# Reading the interface of a FAM72 minibinder

The target is the protein FAM72 from Tubulinosematidae, possibly a single domain of it.

Target sequence: MPPKKDLIDNNLEERIYCLICKECKKNIVKFALKSCLLTNQSINFYSTNIISEEISTVNGYYKAHTCKCKVTDVGCINCGSIVGYHIIQPCTRCLNSKNNGHLWMFYESRVISSDSTNEYLLLDTKKKPIVQDIDVDR

The site is made mostly of loops, which supply the target's E23, C24, V58, N59, the stretch from I77 to I82, and R138. Strands contribute S56, T57, G75 and C76, and a helix contributes R110. The binder is an 86-residue helical miniprotein.

Starting binder: MLEGMTKDQLRGLFFGMLKYLSPQRDELTEAEMELMENPEVKEIYNRAFKKLKLGPEVYSKTEEEKEEIADEFAEVVREVIKELSQ

In silico complex, binder last:
Amino acid sequence: MPPKKDLIDNNLEERIYCLICKECKKNIVKFALKSCLLTNQSINFYSTNIISEEISTVNGYYKAHTCKCKVTDVGCINCGSIVGYHIIQPCTRCLNSKNNGHLWMFYESRVISSDSTNEYLLLDTKKKPIVQDIDVDR
Amino acid sequence: MLEGMTKDQLRGLFFGMLKYLSPQRDELTEAEMELMENPEVKEIYNRAFKKLKLGPEVYSKTEEEKEEIADEFAEVVREVIKELSQ
Repeated sequence: MPPKKDLIDNNLEERIYCLICKECKKNIVKFALKSCLLTNQSINFYSTNIISEEISTVNGYYKAHTCKCKVTDVGCINCGSIVGYHIIQPCTRCLNSKNNGHLWMFYESRVISSDSTNEYLLLDTKKKPIVQDIDVDR
Repeated sequence: MLEGMTKDQLRGLFFGMLKYLSPQRDELTEAEMELMENPEVKEIYNRAFKKLKLGPEVYSKTEEEKEEIADEFAEVVREVIKELSQ
């Protein structure tokens, strides 16, 4: 089993967040990173590739207004609130950029976050490294 | 208060609620926003939303389907108000 030190060294400054829906307070995301838009770093959001049954995509898609990515809205199943978006097909610019590879985005204004890094590190001492679990669907 | 609203006004509340719950929240007027932020209004529309078994899929429905749901919503809101006043 790899020691905690190696995992911590890889992601020491990166915090892991649990997200709840701001409208209904349902837990909707267990493992998210805080990020900013590549095109406007003053806009913050949370991103992940690990989703739960508490959210669902909306049928259909649209082109993002800042790039040519194909996206769809993501809503809380419990209350219907639109909490973020899913990148179905990244555009060429986004594919070629250096990023964390996350395709599920959550608006900072629509969720309440709590830092769950310590809980995540505790679970890691009993299982495979968290980095592997986060990037499971490439 | 929602008790005094006409059926057409309650249908309008449905469309206001959809904007409030979506990125189009900023399209609401100050008066509409004040209404949607009211905790009593939130409780009423959340209960109505659940009685109708609605979810995020409502956003992908056609305008005709949304109008039909708005009619049902108006009736369900009156039921919810009655239940909460007991």

Every structure and binding effect here is computed, and none is measured. Each variant is built on the best design so far, called the reference, and compared with it. All substitutions are in the binder.

1. Problem: Should the F49I variant bind worse than the reference? Solution: Yes, it is predicted to bind far worse. F49, in the binder's helix 3, lies against the target's C79 and G80, while the isoleucine variant cannot be placed reliably. Glycine leaves the backbone exposed, and a flat ring probably covers it better than a branched chain does. F49 stays.

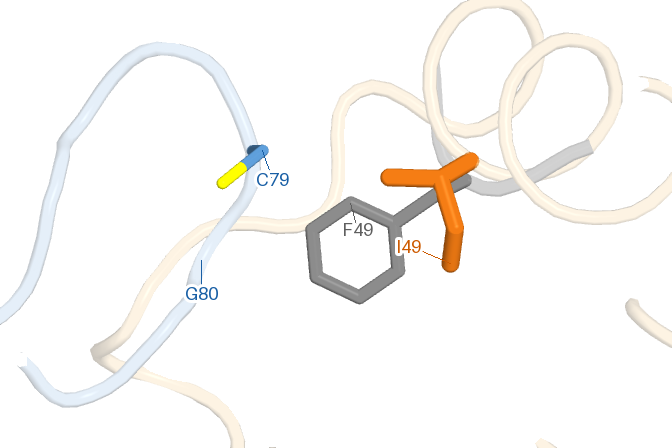
F49I laid onto the reference pose near target C79 and G80, with the old side chain in gray, the new one in orange and target residues in blue. Here and below, any dashes link polar atoms that lie close in one sampled model; some don't hold up in repeat predictions, and the text doesn't count them.

2. Problem: Would K42Y bind better or worse than the reference? Solution: Much worse, by prediction. K42, in helix 3, forms a salt bridge with the target's E23. With tyrosine there, no dependable binding arrangement emerges. Trading a flexible positive side chain for a neutral ring removes the charge pairing, a likely cause of the loss.

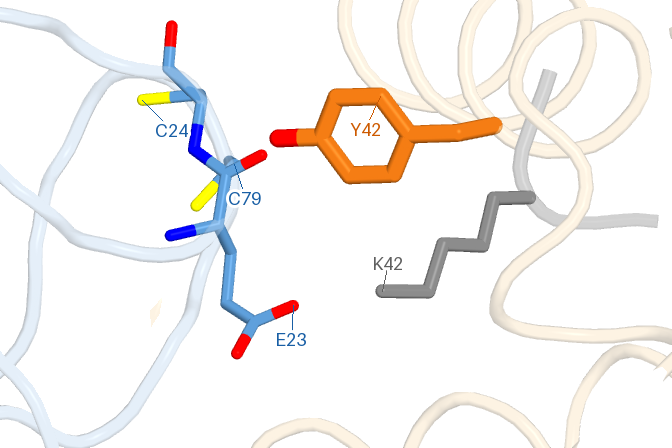
K42Y with target E23, C24 and C79.

3. Problem: How does Y45H look for binding? Solution: Promising: predicted binding improves. The tyrosine, also in helix 3, only grazes the target's E23, and the histidine only grazes the target's C79. A smaller polar ring may sit more comfortably beside this loop, though such faint contacts do not explain the gain. Y45H joins the reference.

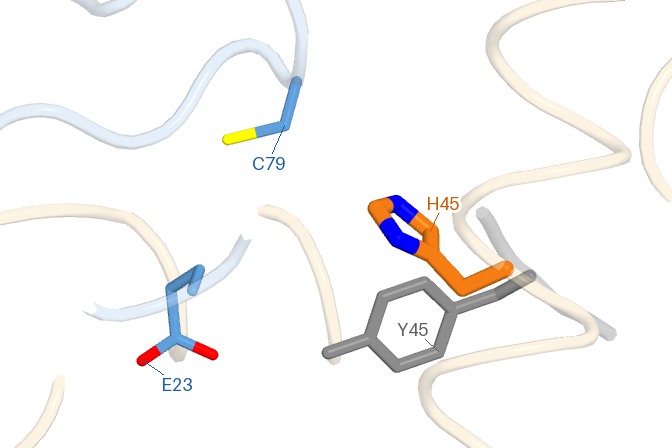
Y45H with target E23 and C79.

4. Problem: True or false: L54P and P56I together would cost the binder some binding. Solution: False; modelled binding is about the same. L54, in a loop, brushes the target's I77, whereas P54 has no lasting contact. In helix 4, P56 rests on the target's G75, C76, I77 and G80. I56 keeps G75 but otherwise shifts to the target's S56, T57 and V58. Meanwhile, binder F49 gains contact with target C79, and binder Y59 hydrogen-bonds to the backbone of target G80. Gains and losses may balance, and neither substitution is kept.

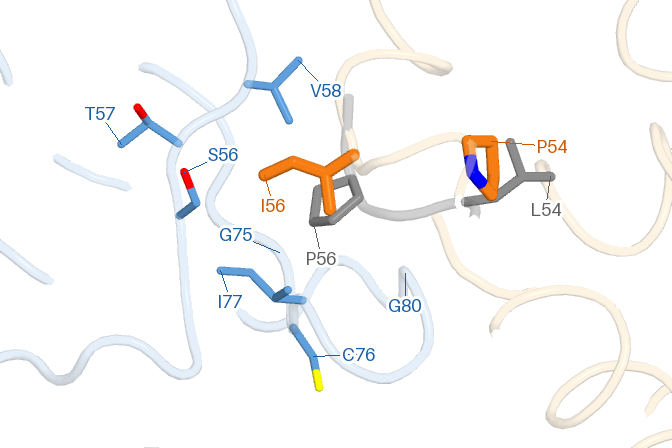
L54P and P56I with target S56 to V58, G75 to I77, and G80.

5. Problem: What is the expected effect of R11K with K50R? Solution: The pair is expected to enhance binding. Position 11, in helix 1, makes no consistent contact with either residue. In helix 3, K50 hydrogen-bonds to the target's N78, while R50 lies against N78 and bonds to the backbone of both I77 and N78. Arginine's several donors suit exposed backbone carbonyls. Binder L21 also gains contact with target G80, and binder F49 with target C79, whose backbone now bonds to binder H45. Binder P56 loses target G80. The contacts point toward K50R, but neither substitution is tested alone. Both are carried forward.

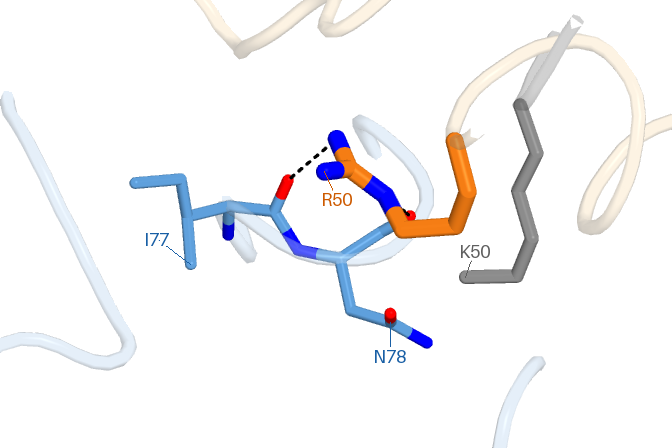
K50R with target I77 and N78.

6. Problem: Should S22G bind worse than the reference? Solution: Yes, the prediction is worse. This loop position hydrogen-bonds to the target's R110 through its backbone, and glycine preserves that bond. Its binder neighbor P23, however, loses contact with the target's I82. Glycine's flexibility may loosen the loop that positions the proline, so serine stays.

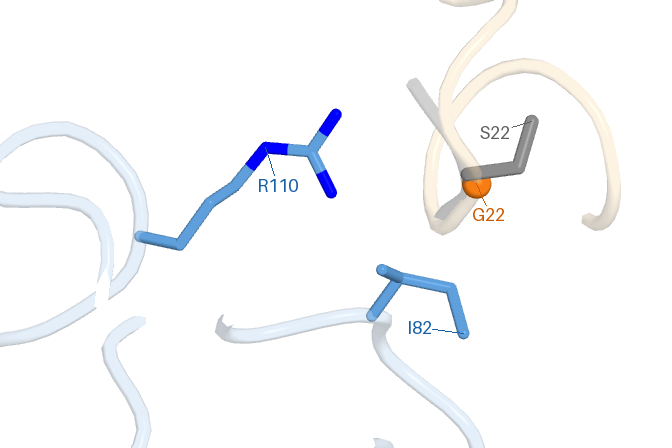
S22G with target I82 and R110.

7. Problem: Would R25H bind better or worse? Solution: Worse than the reference, as modelled. R25, in the same loop, forms a salt bridge with the target's E23 but also sits near the target's positive R110. Histidine, shorter and mostly neutral, makes no stable contact, and binder S22 loses its backbone bond to R110. Relieving the repulsion apparently does not make up for these losses.

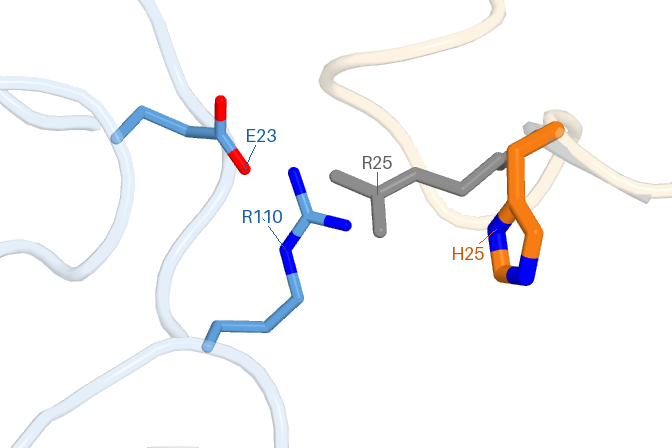
R25H with target E23 and R110.

8. Problem: How does P56I look on its own? Solution: Poor; predicted binding deteriorates sharply. Proline touches the target's G75, C76 and I77. Isoleucine keeps G75 and trades the other two for the target's S56, V58 and G80. Binder R25 gains contact with target R110, but binder Y20, L21 and H45 lose their links to target E23, G80 and C79, respectively. The bulkier residue may shift the whole binder. The milder result in variant 4 involves both L54P and an earlier reference, so the cause of the difference is unclear.

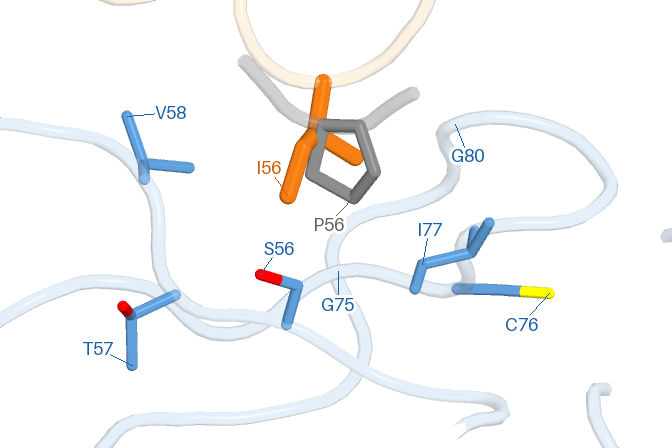
P56I with target S56 to V58, G75 to I77, and G80.

9. Problem: True or false: S60Y would cost the binder some binding. Solution: True, with a large predicted loss. S60, in helix 4, nestles against the target's N59, and the tyrosine variant yields no trustworthy model of the complex. A large ring may not fit where serine does.

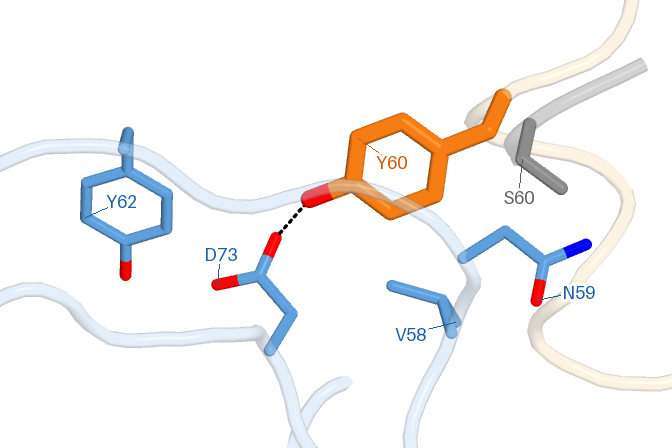
S60Y with target V58, N59, Y62 and D73.

10. Problem: What is the expected effect of S60R? Solution: It is expected to diminish binding greatly. Arginine replaces the same small side chain beside the target's N59, and again the binder's placement is uncertain. Arginine and tyrosine differ in charge and shape, so size is the likelier common problem.

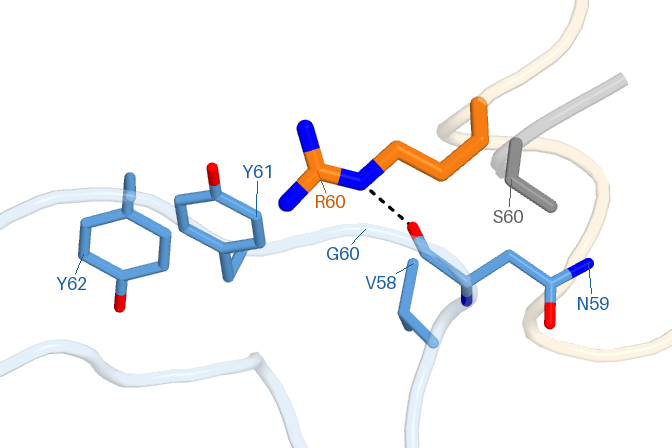
S60R with target V58, N59, G60, Y61 and Y62.

11. Problem: Should L21G bind worse than the reference? Solution: Yes, far worse in the prediction. L21, in helix 1, fits against the target's E23, G80 and S81, while its backbone hydrogen-bonds to the target's R110 and to the backbone of I82. The glycine variant finds no convincing position. Removing the side chain probably leaves a gap and makes that backbone harder to hold in place.

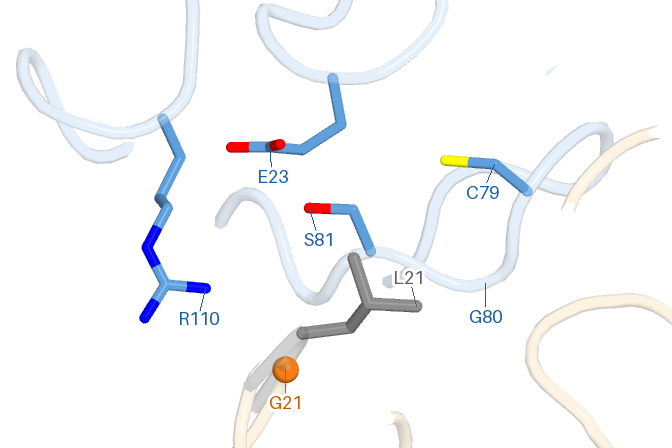
L21G laid onto the reference pose near target E23, C79, G80, S81 and R110.

12. Problem: Would N46R bind better or worse? Solution: It is computed to bind worse. N46, in helix 3, lightly touches the target's E23, C24 and C79. Arginine only skims C24 and forms no salt bridge with E23. Binder P56 gains target G80, but binder Y20, L21 and H45 lose their links to target E23, G80 and C79, respectively. The long side chain seems to disturb its neighbors for little return.

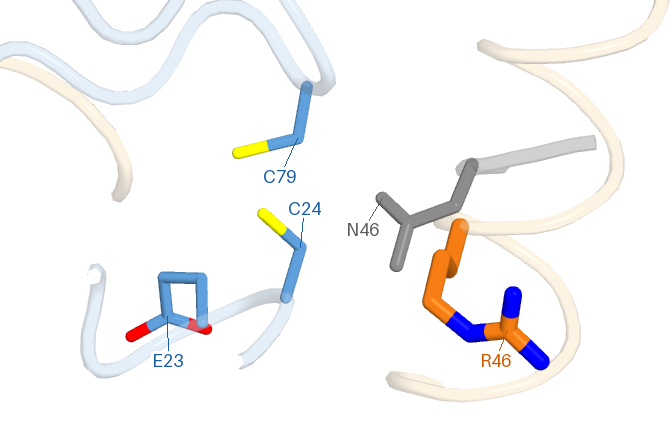
N46R with target E23, C24 and C79.

13. Problem: How does Y59S look for binding? Solution: Poor; modelled binding falls steeply. Y59, in helix 4, spans the target's V58, G80 and I82 and hydrogen-bonds to the G80 backbone. Serine just reaches V58. Binder L21 also loses target E23, and binder F49 loses target C79 and G80, despite new contacts from binder R25 and P56. Serine has a hydroxyl too, but presumably lacks the ring needed to cover this patch and carry the hydroxyl to the backbone.

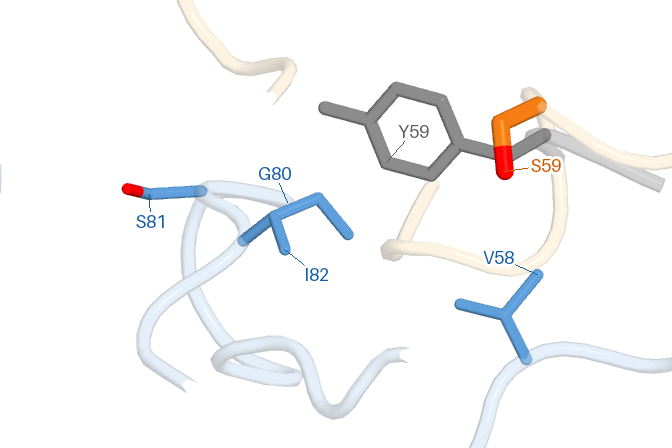
Y59S with target V58, G80, S81 and I82.

14. Problem: True or false: S60Q would cost the binder some binding. Solution: True, much of the predicted binding is lost. Glutamine keeps serine's contact with the target's N59, and adds V58 and a bond to the N59 backbone. Binder R25, N46 and P56 gain contacts too. Yet binder L21 and F49 both lose target G80, and binder H45 loses its bond to target C79. A third larger residue at position 60 suggests that extra bulk levers the binder off the central loop, even when it adds local contacts.

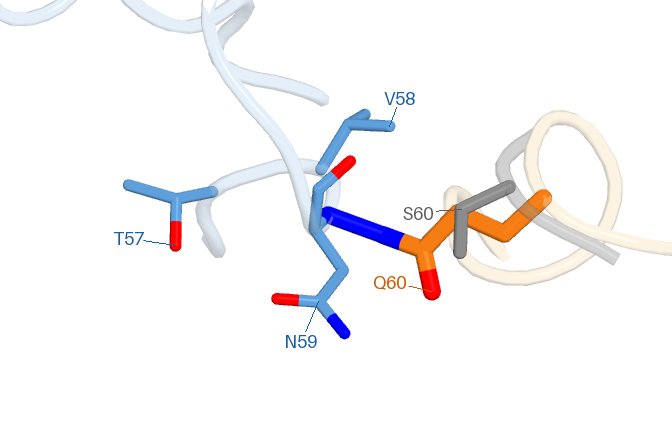
S60Q with target T57, V58 and N59.

15. Problem: What is the expected effect of Y59T? Solution: It is expected to weaken binding substantially. Threonine makes only glancing contact with the target's V58 and I82, and gives up tyrosine's contact and bond with G80. Binder P56 gains target G80, but binder L21, F49 and R50 lose packing against target E23, G80 and N78, respectively. Like serine, threonine appears too short.

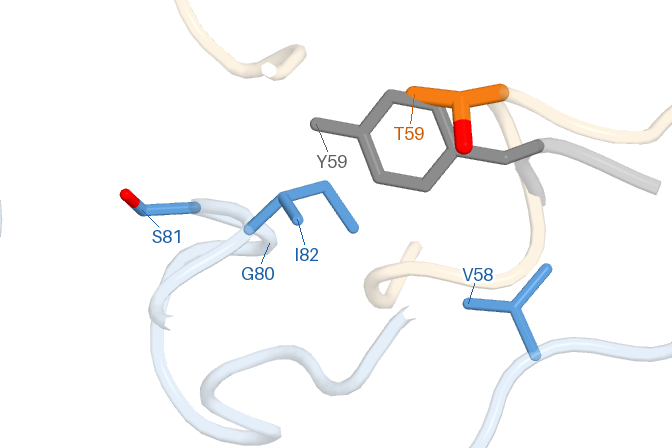
Y59T with target V58, G80, S81 and I82.

16. Problem: Should P56Q bind worse than the reference? Solution: Yes, it is predicted to be much worse. Proline sits against the target's G75, C76 and I77, whereas the glutamine variant has no well-defined placement. Since nonpolar isoleucine also fares badly on this reference, proline's compact, rigid shape probably matters more than polarity alone.

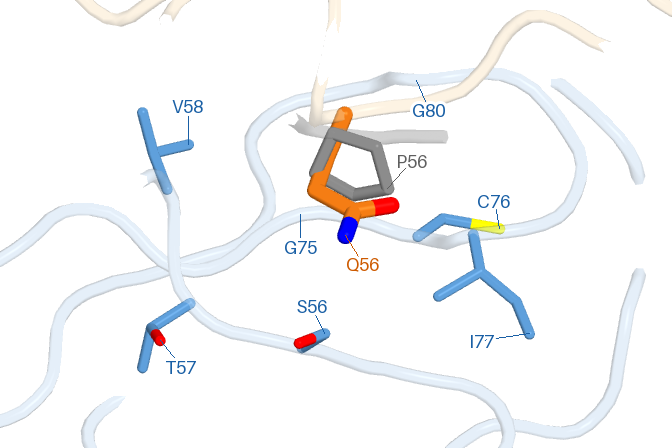
P56Q with target S56 to V58, G75 to I77, and G80.

17. Problem: Would L21S bind better or worse? Solution: Far worse, according to the model. Serine keeps leucine's contact with the target's S81 and the backbone bond to I82, but loses E23, G80 and R110. Binder H45, F49 and Y59 each lose an interaction with target C79 or G80, while binder P23 gains target Y107 and binder P56 gains G80. Together with L21G, this suggests that leucine's nonpolar bulk supports the surrounding interface.

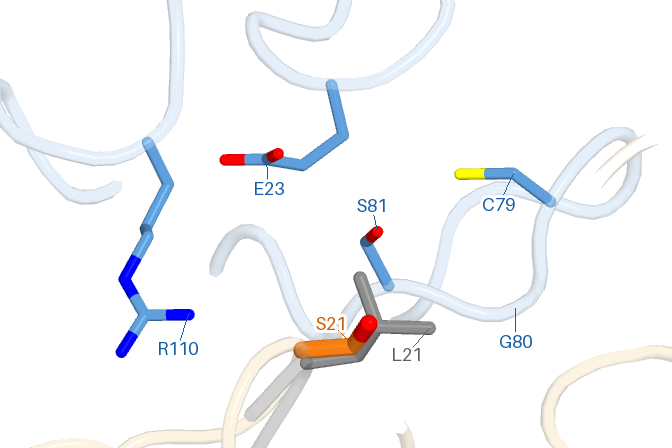
L21S with target E23, C79, G80, S81 and R110.

18. Problem: How does R50V look for binding? Solution: Poor; computed binding drops heavily. Arginine lies along the target's N78 and bonds to the backbone of I77 and N78, while the valine variant cannot be positioned with confidence. Valine lacks the reach and side-chain donors that lysine and arginine share, which plausibly explains the loss.

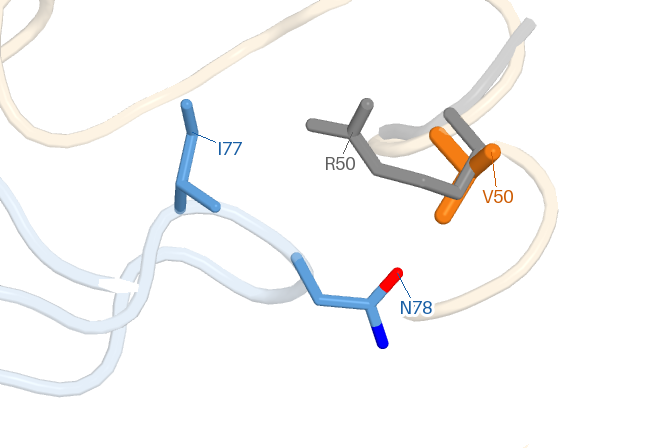
R50V laid onto the reference pose near target I77 and N78.

19. Problem: True or false: N46T would cost the binder some binding. Solution: False; it is predicted to gain binding. Asparagine's faint contacts with the target's E23, C24 and C79 give way to threonine settling against N78 and C79. A short, branched side chain seems to fit this loop more snugly than asparagine or the long arginine. N46T is kept.

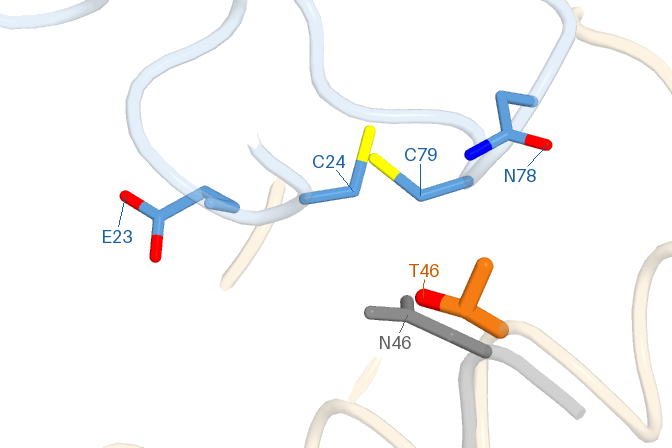
N46T with target E23, C24, N78 and C79.

The best design overall carries R11K, Y45H, N46T and K50R. It is predicted to bind far better than the starting design, and its interface is modelled with confidence.

Final binder: MLEGMTKDQLKGLFFGMLKYLSPQRDELTEAEMELMENPEVKEIHTRAFRKLKLGPEVYSKTEEEKEEIADEFAEVVREVIKELSQ

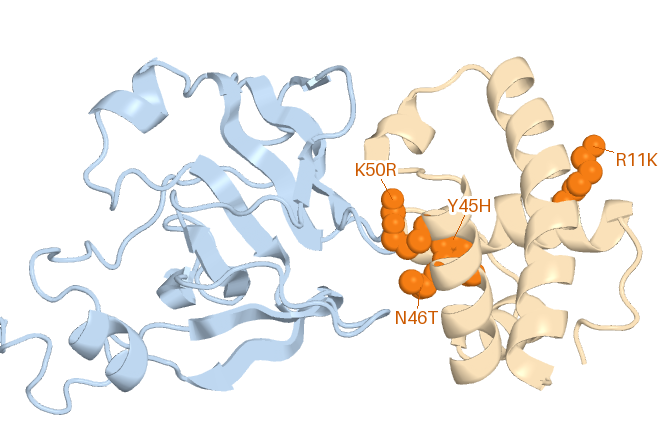
The final complex, with the target in pale blue, the binder in pale orange and side chains that differ from the start as orange spheres.

The predictions favor a binder that fits closely around the target's I77 to I82 loop. Binder L21, F49 and Y59 surround target G80, and these positions favor a bulky nonpolar residue, a flat ring and a hydrogen-bonding aromatic, respectively. Along the same loop, the preferred binder residues are histidine at 45, compact threonine at 46 and a long donor such as arginine at 50. The target's E23 favors positive partners at binder positions 25 and 42, while binder P56 and S60 appear to suit spaces with little room to spare.

The predictions argue against shrinking binder positions 21, 49, 50 or 59, removing the charge at 25 or 42, placing glycine at 22, and putting longer side chains at 46, 56 or 60. New contacts at the edge of the site seem to be worth little when they loosen the hold on the target's C79 and G80.